# Mutating a minibinder against a Clostridium protein

The target is the CD-NTase-associated protein 15 domain-containing protein from Clostridium.

Target sequence: MNSKAQSRIVSLSYLISVIGSFGLNYLKVNNIDFYGLVSAVKVSSILTIWWLFYFKVGWKIPVLNKVLYRINLRGTWYGKYRSISPESQVPYTGNIVLRINQDFLNLSIISYTRNYKNYSYSEELRYEEKSNTHGLVYVYSQKENNPLDLNERNGTSDLKVIKYEDTYKLEGEFWTILGSKGKLEVVKVSSKIVDSYKDGQNLYSRSKYTI

Starting binder sequence: MDVEYLKADLKYIKKNKKIKLPVKILIQEDGLSEKDVEEAKKIIKEIGIKNATVKLEKIDGLNDIIIYIN

In silico complex, binder last:
Amino acid sequence: MNSKAQSRIVSLSYLISVIGSFGLNYLKVNNIDFYGLVSAVKVSSILTIWWLFYFKVGWKIPVLNKVLYRINLRGTWYGKYRSISPESQVPYTGNIVLRINQDFLNLSIISYTRNYKNYSYSEELRYEEKSNTHGLVYVYSQKENNPLDLNERNGTSDLKVIKYEDTYKLEGEFWTILGSKGKLEVVKVSSKIVDSYKDGQNLYSRSKYTI
Amino acid sequence: MDVEYLKADLKYIKKNKKIKLPVKILIQEDGLSEKDVEEAKKIIKEIGIKNATVKLEKIDGLNDIIIYIN
């Protein structure tokens, strides 16, 4: 979660508590009380209810995300990548599935290709006010399907969020500790979460998008 | 098949004299067919690479295209 989103949600939370306080005082001054409910509610309770709402559901609502500069990327993304290996200098291309799991505080990314899985362990959603654009940066660990491959393949992806029809694209570059580098481009094809390359591919094949 | 990625890879190999031949390009995209093999041959010819072989290989029910540049 970027610092602009944190600042905005804190400010909104404060404003909500102030409005709630005036509302409660209005009800109390005018002797409006539903079975003691108004008298029992404190301003701190309003803030707690707001945080519970936002933490569970509110962060998914597009209008609130626009106000708070928090974009919802949760779902399954499908697309393509191009990579070059530093050892063999063999370029290769393929398709890739991103599984992005997101809640209020957390962002977790698993990417699937035919041969590899990558698990994120550090993630940041960026917002650039000057251009009103979002970016996604994550650091990952690659888990091989080949047990004879003893190399550790950690890497970084630096992606831009681009509006595309009625969905989003992520496109940008990646690089690994072993010097592999490349480009990837994916489109969000579903809000569903998948656990395999095949399932992501199936969601893409049933989608209206072409990449 | 992503034509722009293939063009970029072929241009890189042609221009970079440090690359030791033979070299290969591996295309593991979904939905590859003989149509893509013919398109790859056309692109190779357009870029001017003379000694290249394009093969379609079926591995575990999936098609891969391998381009060998000698």

All structures and binding effects described here are computed predictions, not measurements.

## D2I and L26F

Is D2I with L26F predicted to be neutral for binding?

Result: No, it is detrimental, and the starting design stays. Binder D2 forms a salt bridge with target K80, while binder L26 pairs its backbone with target P91 and T93 and rests against Y92. The mutant cannot be placed reliably; either the lost charge or the bulkier ring could be responsible.

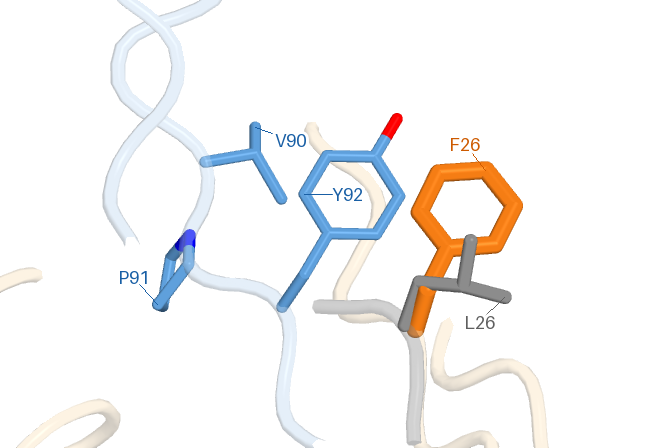
L26F beside target V90, P91 and Y92, with the old side chain gray, the new one orange and target residues blue. In every panel, a dashed line is a polar contact in that particular model; the description keeps to bonds found in a majority of the models.

## I27Q and D30T

Is predicted binding preserved, improved or reduced following I27Q and D30T?

Result: Greatly reduced, with no dependable binding position. Binder I27 only grazes target T93, but the loop residue D30 hydrogen-bonds to target Y78, Y197 and Q201. Threonine probably cannot reproduce that network, although either mutation could contribute.

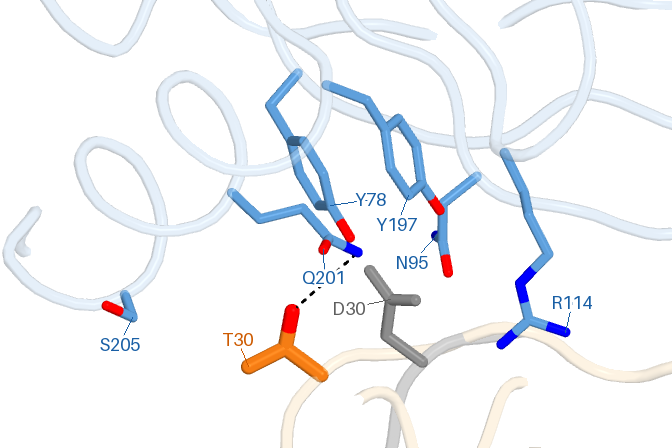
D30T among target Y78, N95, R114, Y197 and Q201.

## I25V and I27Q

Is the mutant carrying I25V and I27Q predicted to bind more strongly?

Result: No, it appears to bind far more weakly, and its placement is uncertain. Valine shortens the strand residue that leans on target P91, while glutamine makes position 27 polar. Both mutants containing I27Q fare very badly, which casts suspicion on it without isolating it.

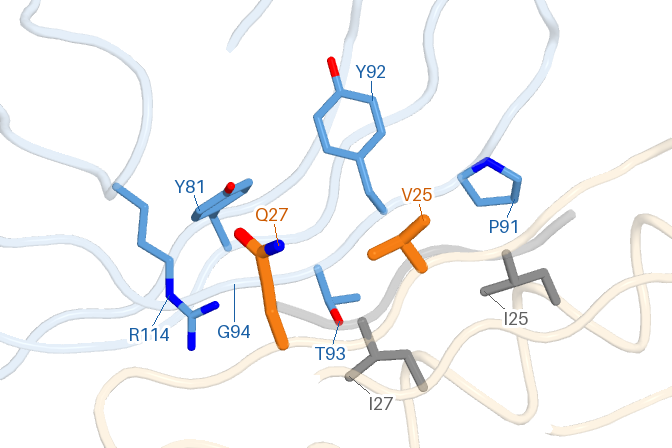
I25V and I27Q, overlaid on the earlier pose, near target P91, Y92 and T93.

## K24L and D30N

Does K24L with D30N enhance, reduce or maintain computed affinity?

Result: It reduces it, and no convincing complex emerges. Leucine removes the charge from binder K24, which lies against target V90. Asparagine keeps the shape of binder D30 but replaces an accepting oxygen with a donor group, possibly upsetting its hydrogen bonds.

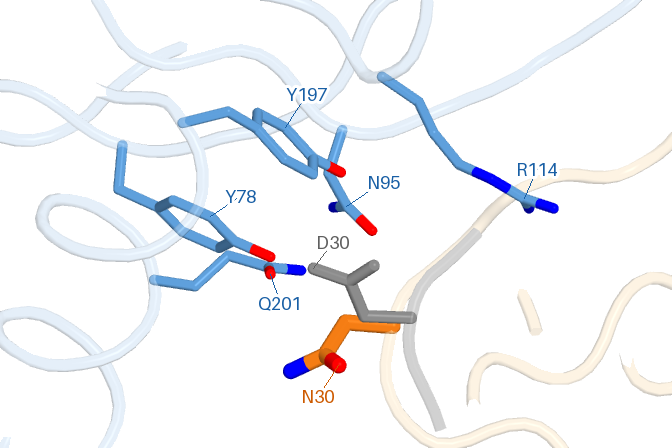
D30N surrounded by target Y78, N95, R114, Y197 and Q201.

## Y12R and L62Y

Is Y12R with L62Y a predicted upgrade over the starting design?

Result: Yes, and both mutations enter the best design so far. On the binder's first helix, position 12 gives up contact with target I84 and brings a positive charge near target R82. Binder Y62 meets target R114, as leucine did. An aromatic ring may suit that arginine well enough to outweigh any repulsion, but the two effects cannot be separated.

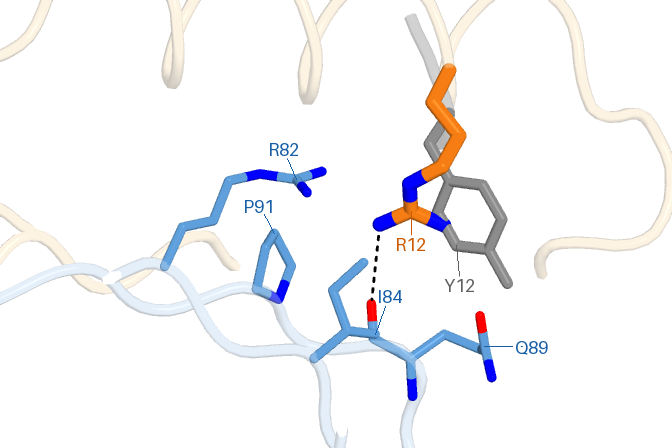
Y12R near target R82, I84, Q89 and P91.

## Y5L

Is Y5L expected to be a neutral change for binding?

Result: No, it is detrimental. This helix tyrosine spans target K80, R82 and T93, whereas leucine reaches only R82. Binder D2 also stops packing against target K80. The patch seems to need a broad ring to cover it.

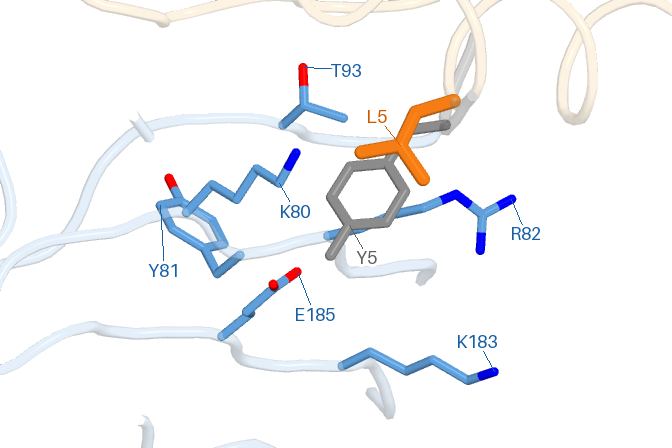
Y5L facing target K80, Y81, R82 and T93.

## L21K and I59S

Do L21K and I59S preserve, improve or reduce modelled binding?

Result: They roughly preserve it, and neither is kept. Neither position touches the target consistently, before or after, which may explain the tolerance. Binder K24 loses contact with target V90 at little apparent cost.

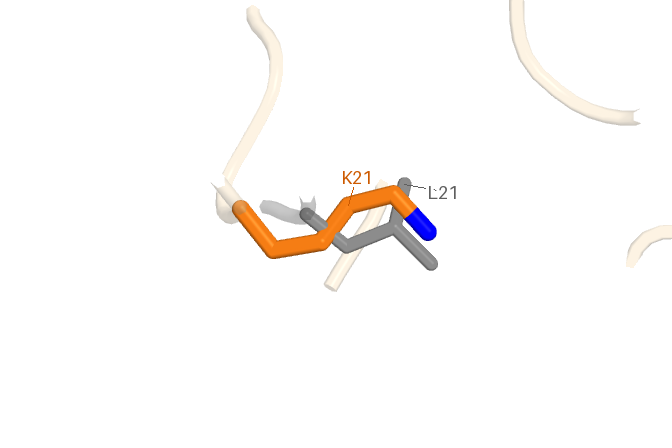
L21K, with no target residue close enough to draw.

## R12S and Q28N

Is the mutant with R12S and Q28N predicted to bind more strongly?

Result: No, it appears to bind more weakly. Serine removes the like charge near target R82 and makes no lasting contact. Binder N28 keeps the backbone hydrogen bonds to target T93 and R114. These contacts do not explain the decline.

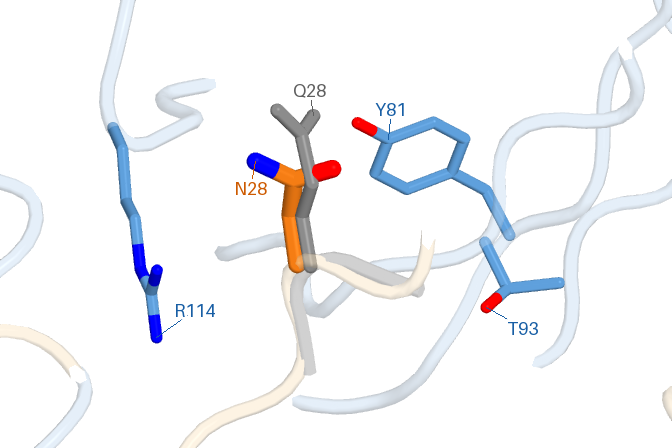
Q28N beside target Y81, T93 and R114.

## L21K

Is L21K alone predicted to be affinity-enhancing, affinity-reducing or affinity-neutral?

Result: Affinity-neutral, and it is set aside. This loop position still has no stable target partner. The contact between binder K24 and target V90 disappears again, suggesting that it is dispensable.

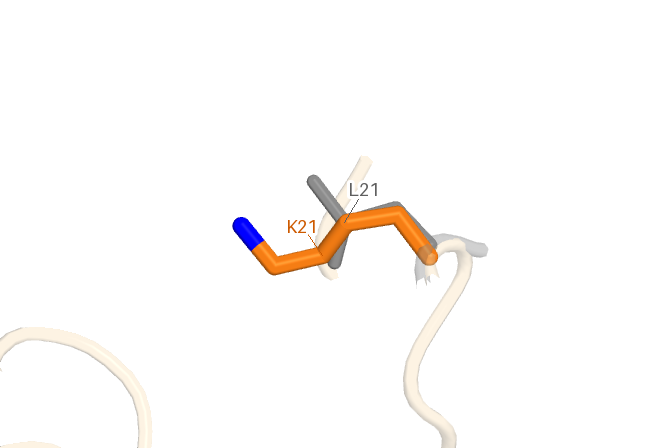
L21K, too far from the target for any of its residues to appear.

## R12F

Is R12F a predicted upgrade over the best design so far?

Result: No, it is a sideways move, so R12 stays. Phenylalanine removes the charge near target R82 but finds no steady partner, while binder Y5 regains contact with target Y81. Repulsion here is probably a minor matter.

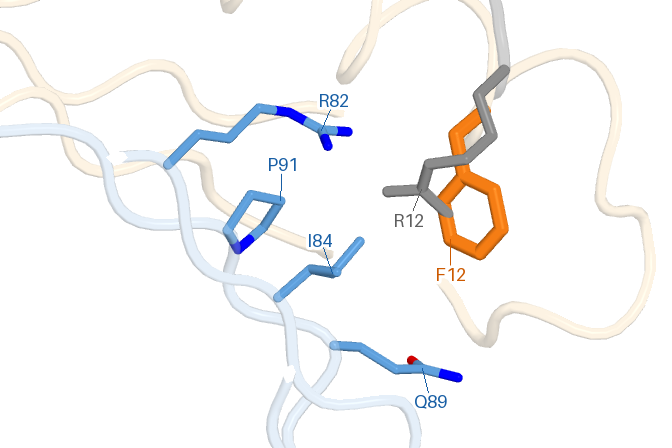
R12F near target R82, I84, Q89 and P91.

## Q28D

Is Q28D neutral as far as computed binding goes?

Result: No, it is detrimental. Aspartate retains the backbone bonds to target T93 and R114, and adds packing and a hydrogen bond with target Y92. Extra contacts need not help: stripping water from the carboxylate may cost more than they return.

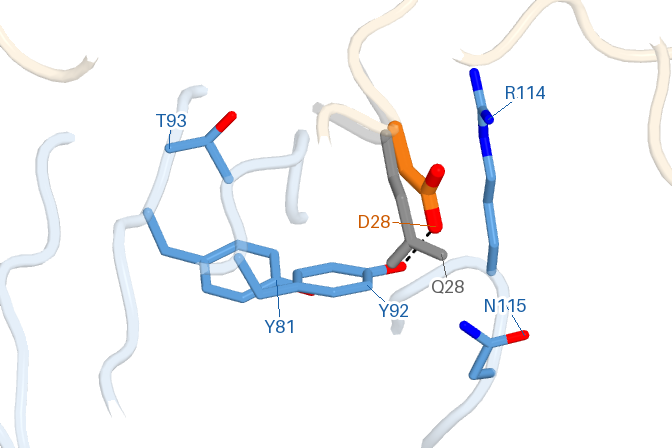
Q28D among target Y92, T93, R114 and N115.

## D9Q and Q28L

Is predicted binding preserved, improved or reduced following D9Q and Q28L?

Result: Improved, and both are carried forward. Binder Q9 still touches target P91 but loses the salt bridge to R82, which binder D2 takes over, leaving target K80. Binder Y5 also leaves K80 and gains hydrogen bonds to target S83. Binder L28 keeps its backbone bonds. The gain could come from this reshuffling, from a nonpolar residue at 28, or from both.

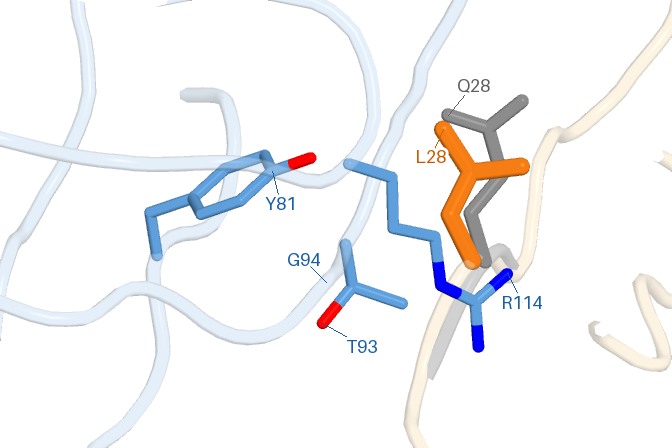
Q28L beside target Y81, T93, G94 and R114.

## Y5F and Y62F

Is the mutant combining Y5F and Y62F predicted to bind more strongly?

Result: No, it appears to bind far more weakly, and it docks differently. Binder position 5 moves from target R82, S83, Y92 and T93 to Q201 and Y204. Position 62 leaves target R114 and Y197 for much of the vacated patch. Each mutation removes only a hydroxyl, and this pair cannot show which loss matters.

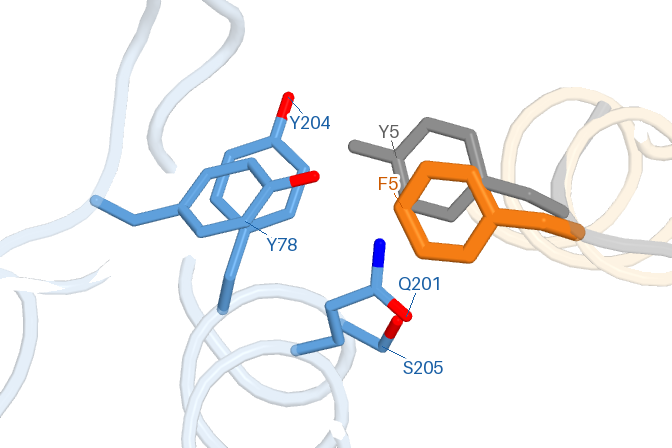
Y5F, with the old binder laid onto the new pose, near target Y78, Q201, Y204 and S205.

## R12M

Does R12M enhance, reduce or maintain predicted affinity?

Result: It reduces it. Binder R12 now only brushes target P86, E87 and P91, and methionine holds no steady contact. A weak attraction to E87 may be lost, but phenylalanine is tolerated in an earlier background, so the cause remains unclear.

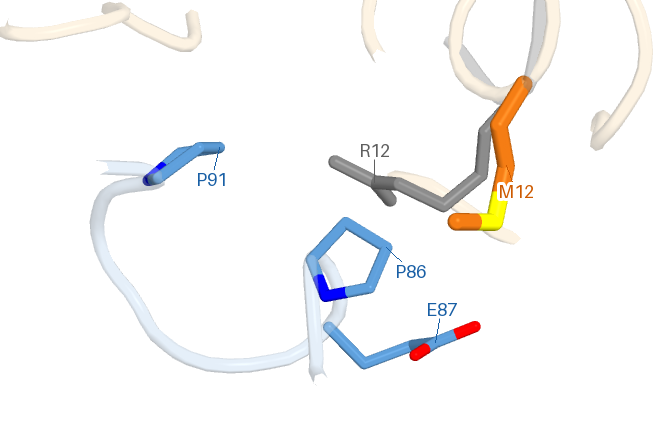
R12M near target P86, E87 and P91.

## D30A

Is D30A an upgrade for modelled binding?

Result: No, it is a large downgrade, leaving no trustworthy placement. Alanine deletes the carboxylate that hydrogen-bonds to target Y78, Y197 and Q201 and now forms a salt bridge with R114. This single mutation points to binder D30 as an anchor, consistent with the threonine and asparagine mutants.

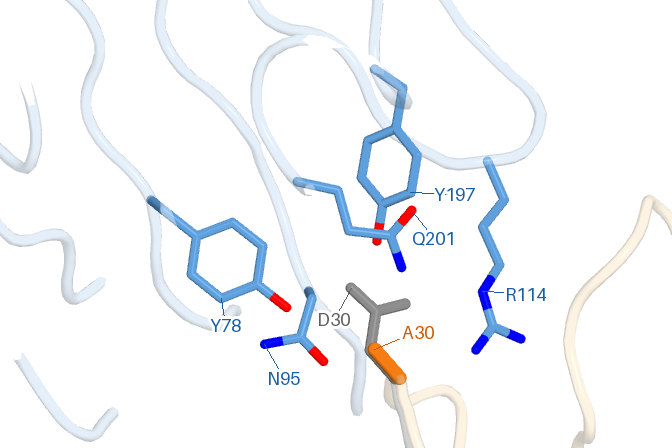
D30A, overlaid on the earlier pose, among target Y78, N95, R114, Y197 and Q201.

## E29K

Is E29K predicted to leave binding unchanged?

Result: No, it is severely detrimental, and the binder finds no reliable position. Binder E29 lies across target T93 and G94, hydrogen-bonding to T93 and, through its backbone, to R114. Reversing the charge probably disturbs this loop and may repel R114.

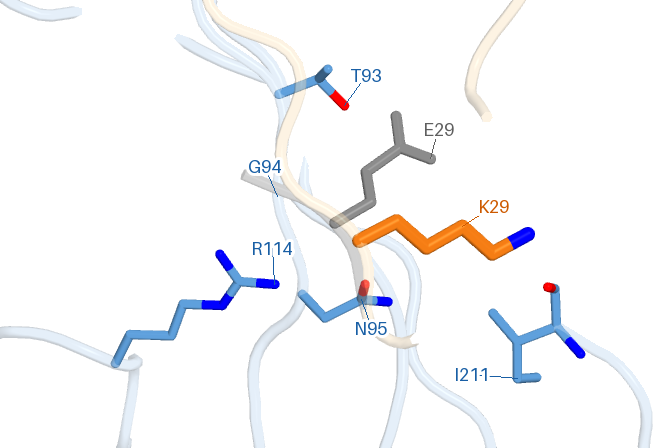
E29K, overlaid on the earlier pose, beside target T93, G94, N95 and R114.

## Y5F

Is the mutant with Y5F alone predicted to bind more strongly?

Result: Yes, it appears to, and the mutation is kept. The ring gives up hydrogen bonds to target S83 and Y92 and settles against R82, P91, Y92 and T93. Binder D2 regains its salt bridge with target K80, and binder E4 gains one with target R82. These gains seem to outweigh the losses, which include binder E29's hydrogen bond to target T93 and binder Y62's contact with target Y197. The earlier double mutant therefore probably suffers from Y62F or from the combination.

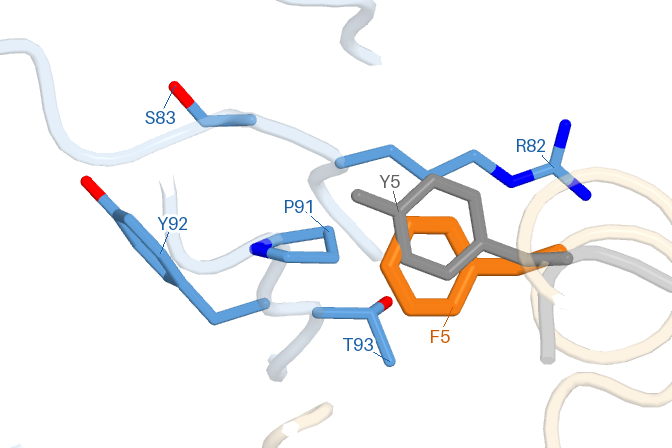
Y5F facing target R82, S83, P91, Y92 and T93.

## What this target wants from a binder

The best design overall carries Y5F, D9Q, Y12R, Q28L and L62Y. It is predicted to bind far better than the starting design, with a confidently modelled interface.

Final binder sequence: MDVEFLKAQLKRIKKNKKIKLPVKILILEDGLSEKDVEEAKKIIKEIGIKNATVKLEKIDGYNDIIIYIN

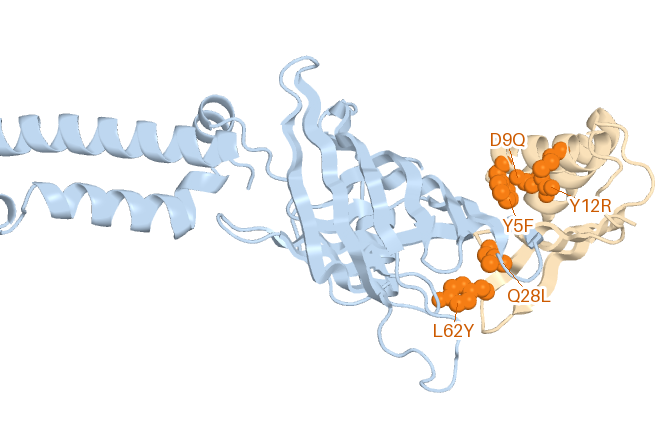
The final complex, with the target pale blue, the binder pale orange and the mutated side chains as orange spheres.

The predictions favor a binder whose backbone at positions 26 and 28 pairs with the target strand at P91 and T93, with aliphatic side chains from 25 through 28. The following loop should stay acidic, with glutamate at 29 and aspartate at 30, the latter reaching target Y78, R114, Y197 and Q201.

They also favor an aromatic ring at binder position 5, preferably phenylalanine, with nearby acids to meet target K80 and R82. Binder Y62 and D64 engage target R114, although Y62, like Q9, R12 and L28, arrives only as part of a pair. Binder positions 21 and 59 tolerate the polar replacements tried.

The predictions argue against replacing binder D30, reversing the charge at 29, or using leucine at 5, methionine at 12 or aspartate at 28. Glutamine at 27, asparagine at 28 and phenylalanine at 62 are also suspect, though only on evidence from double mutants.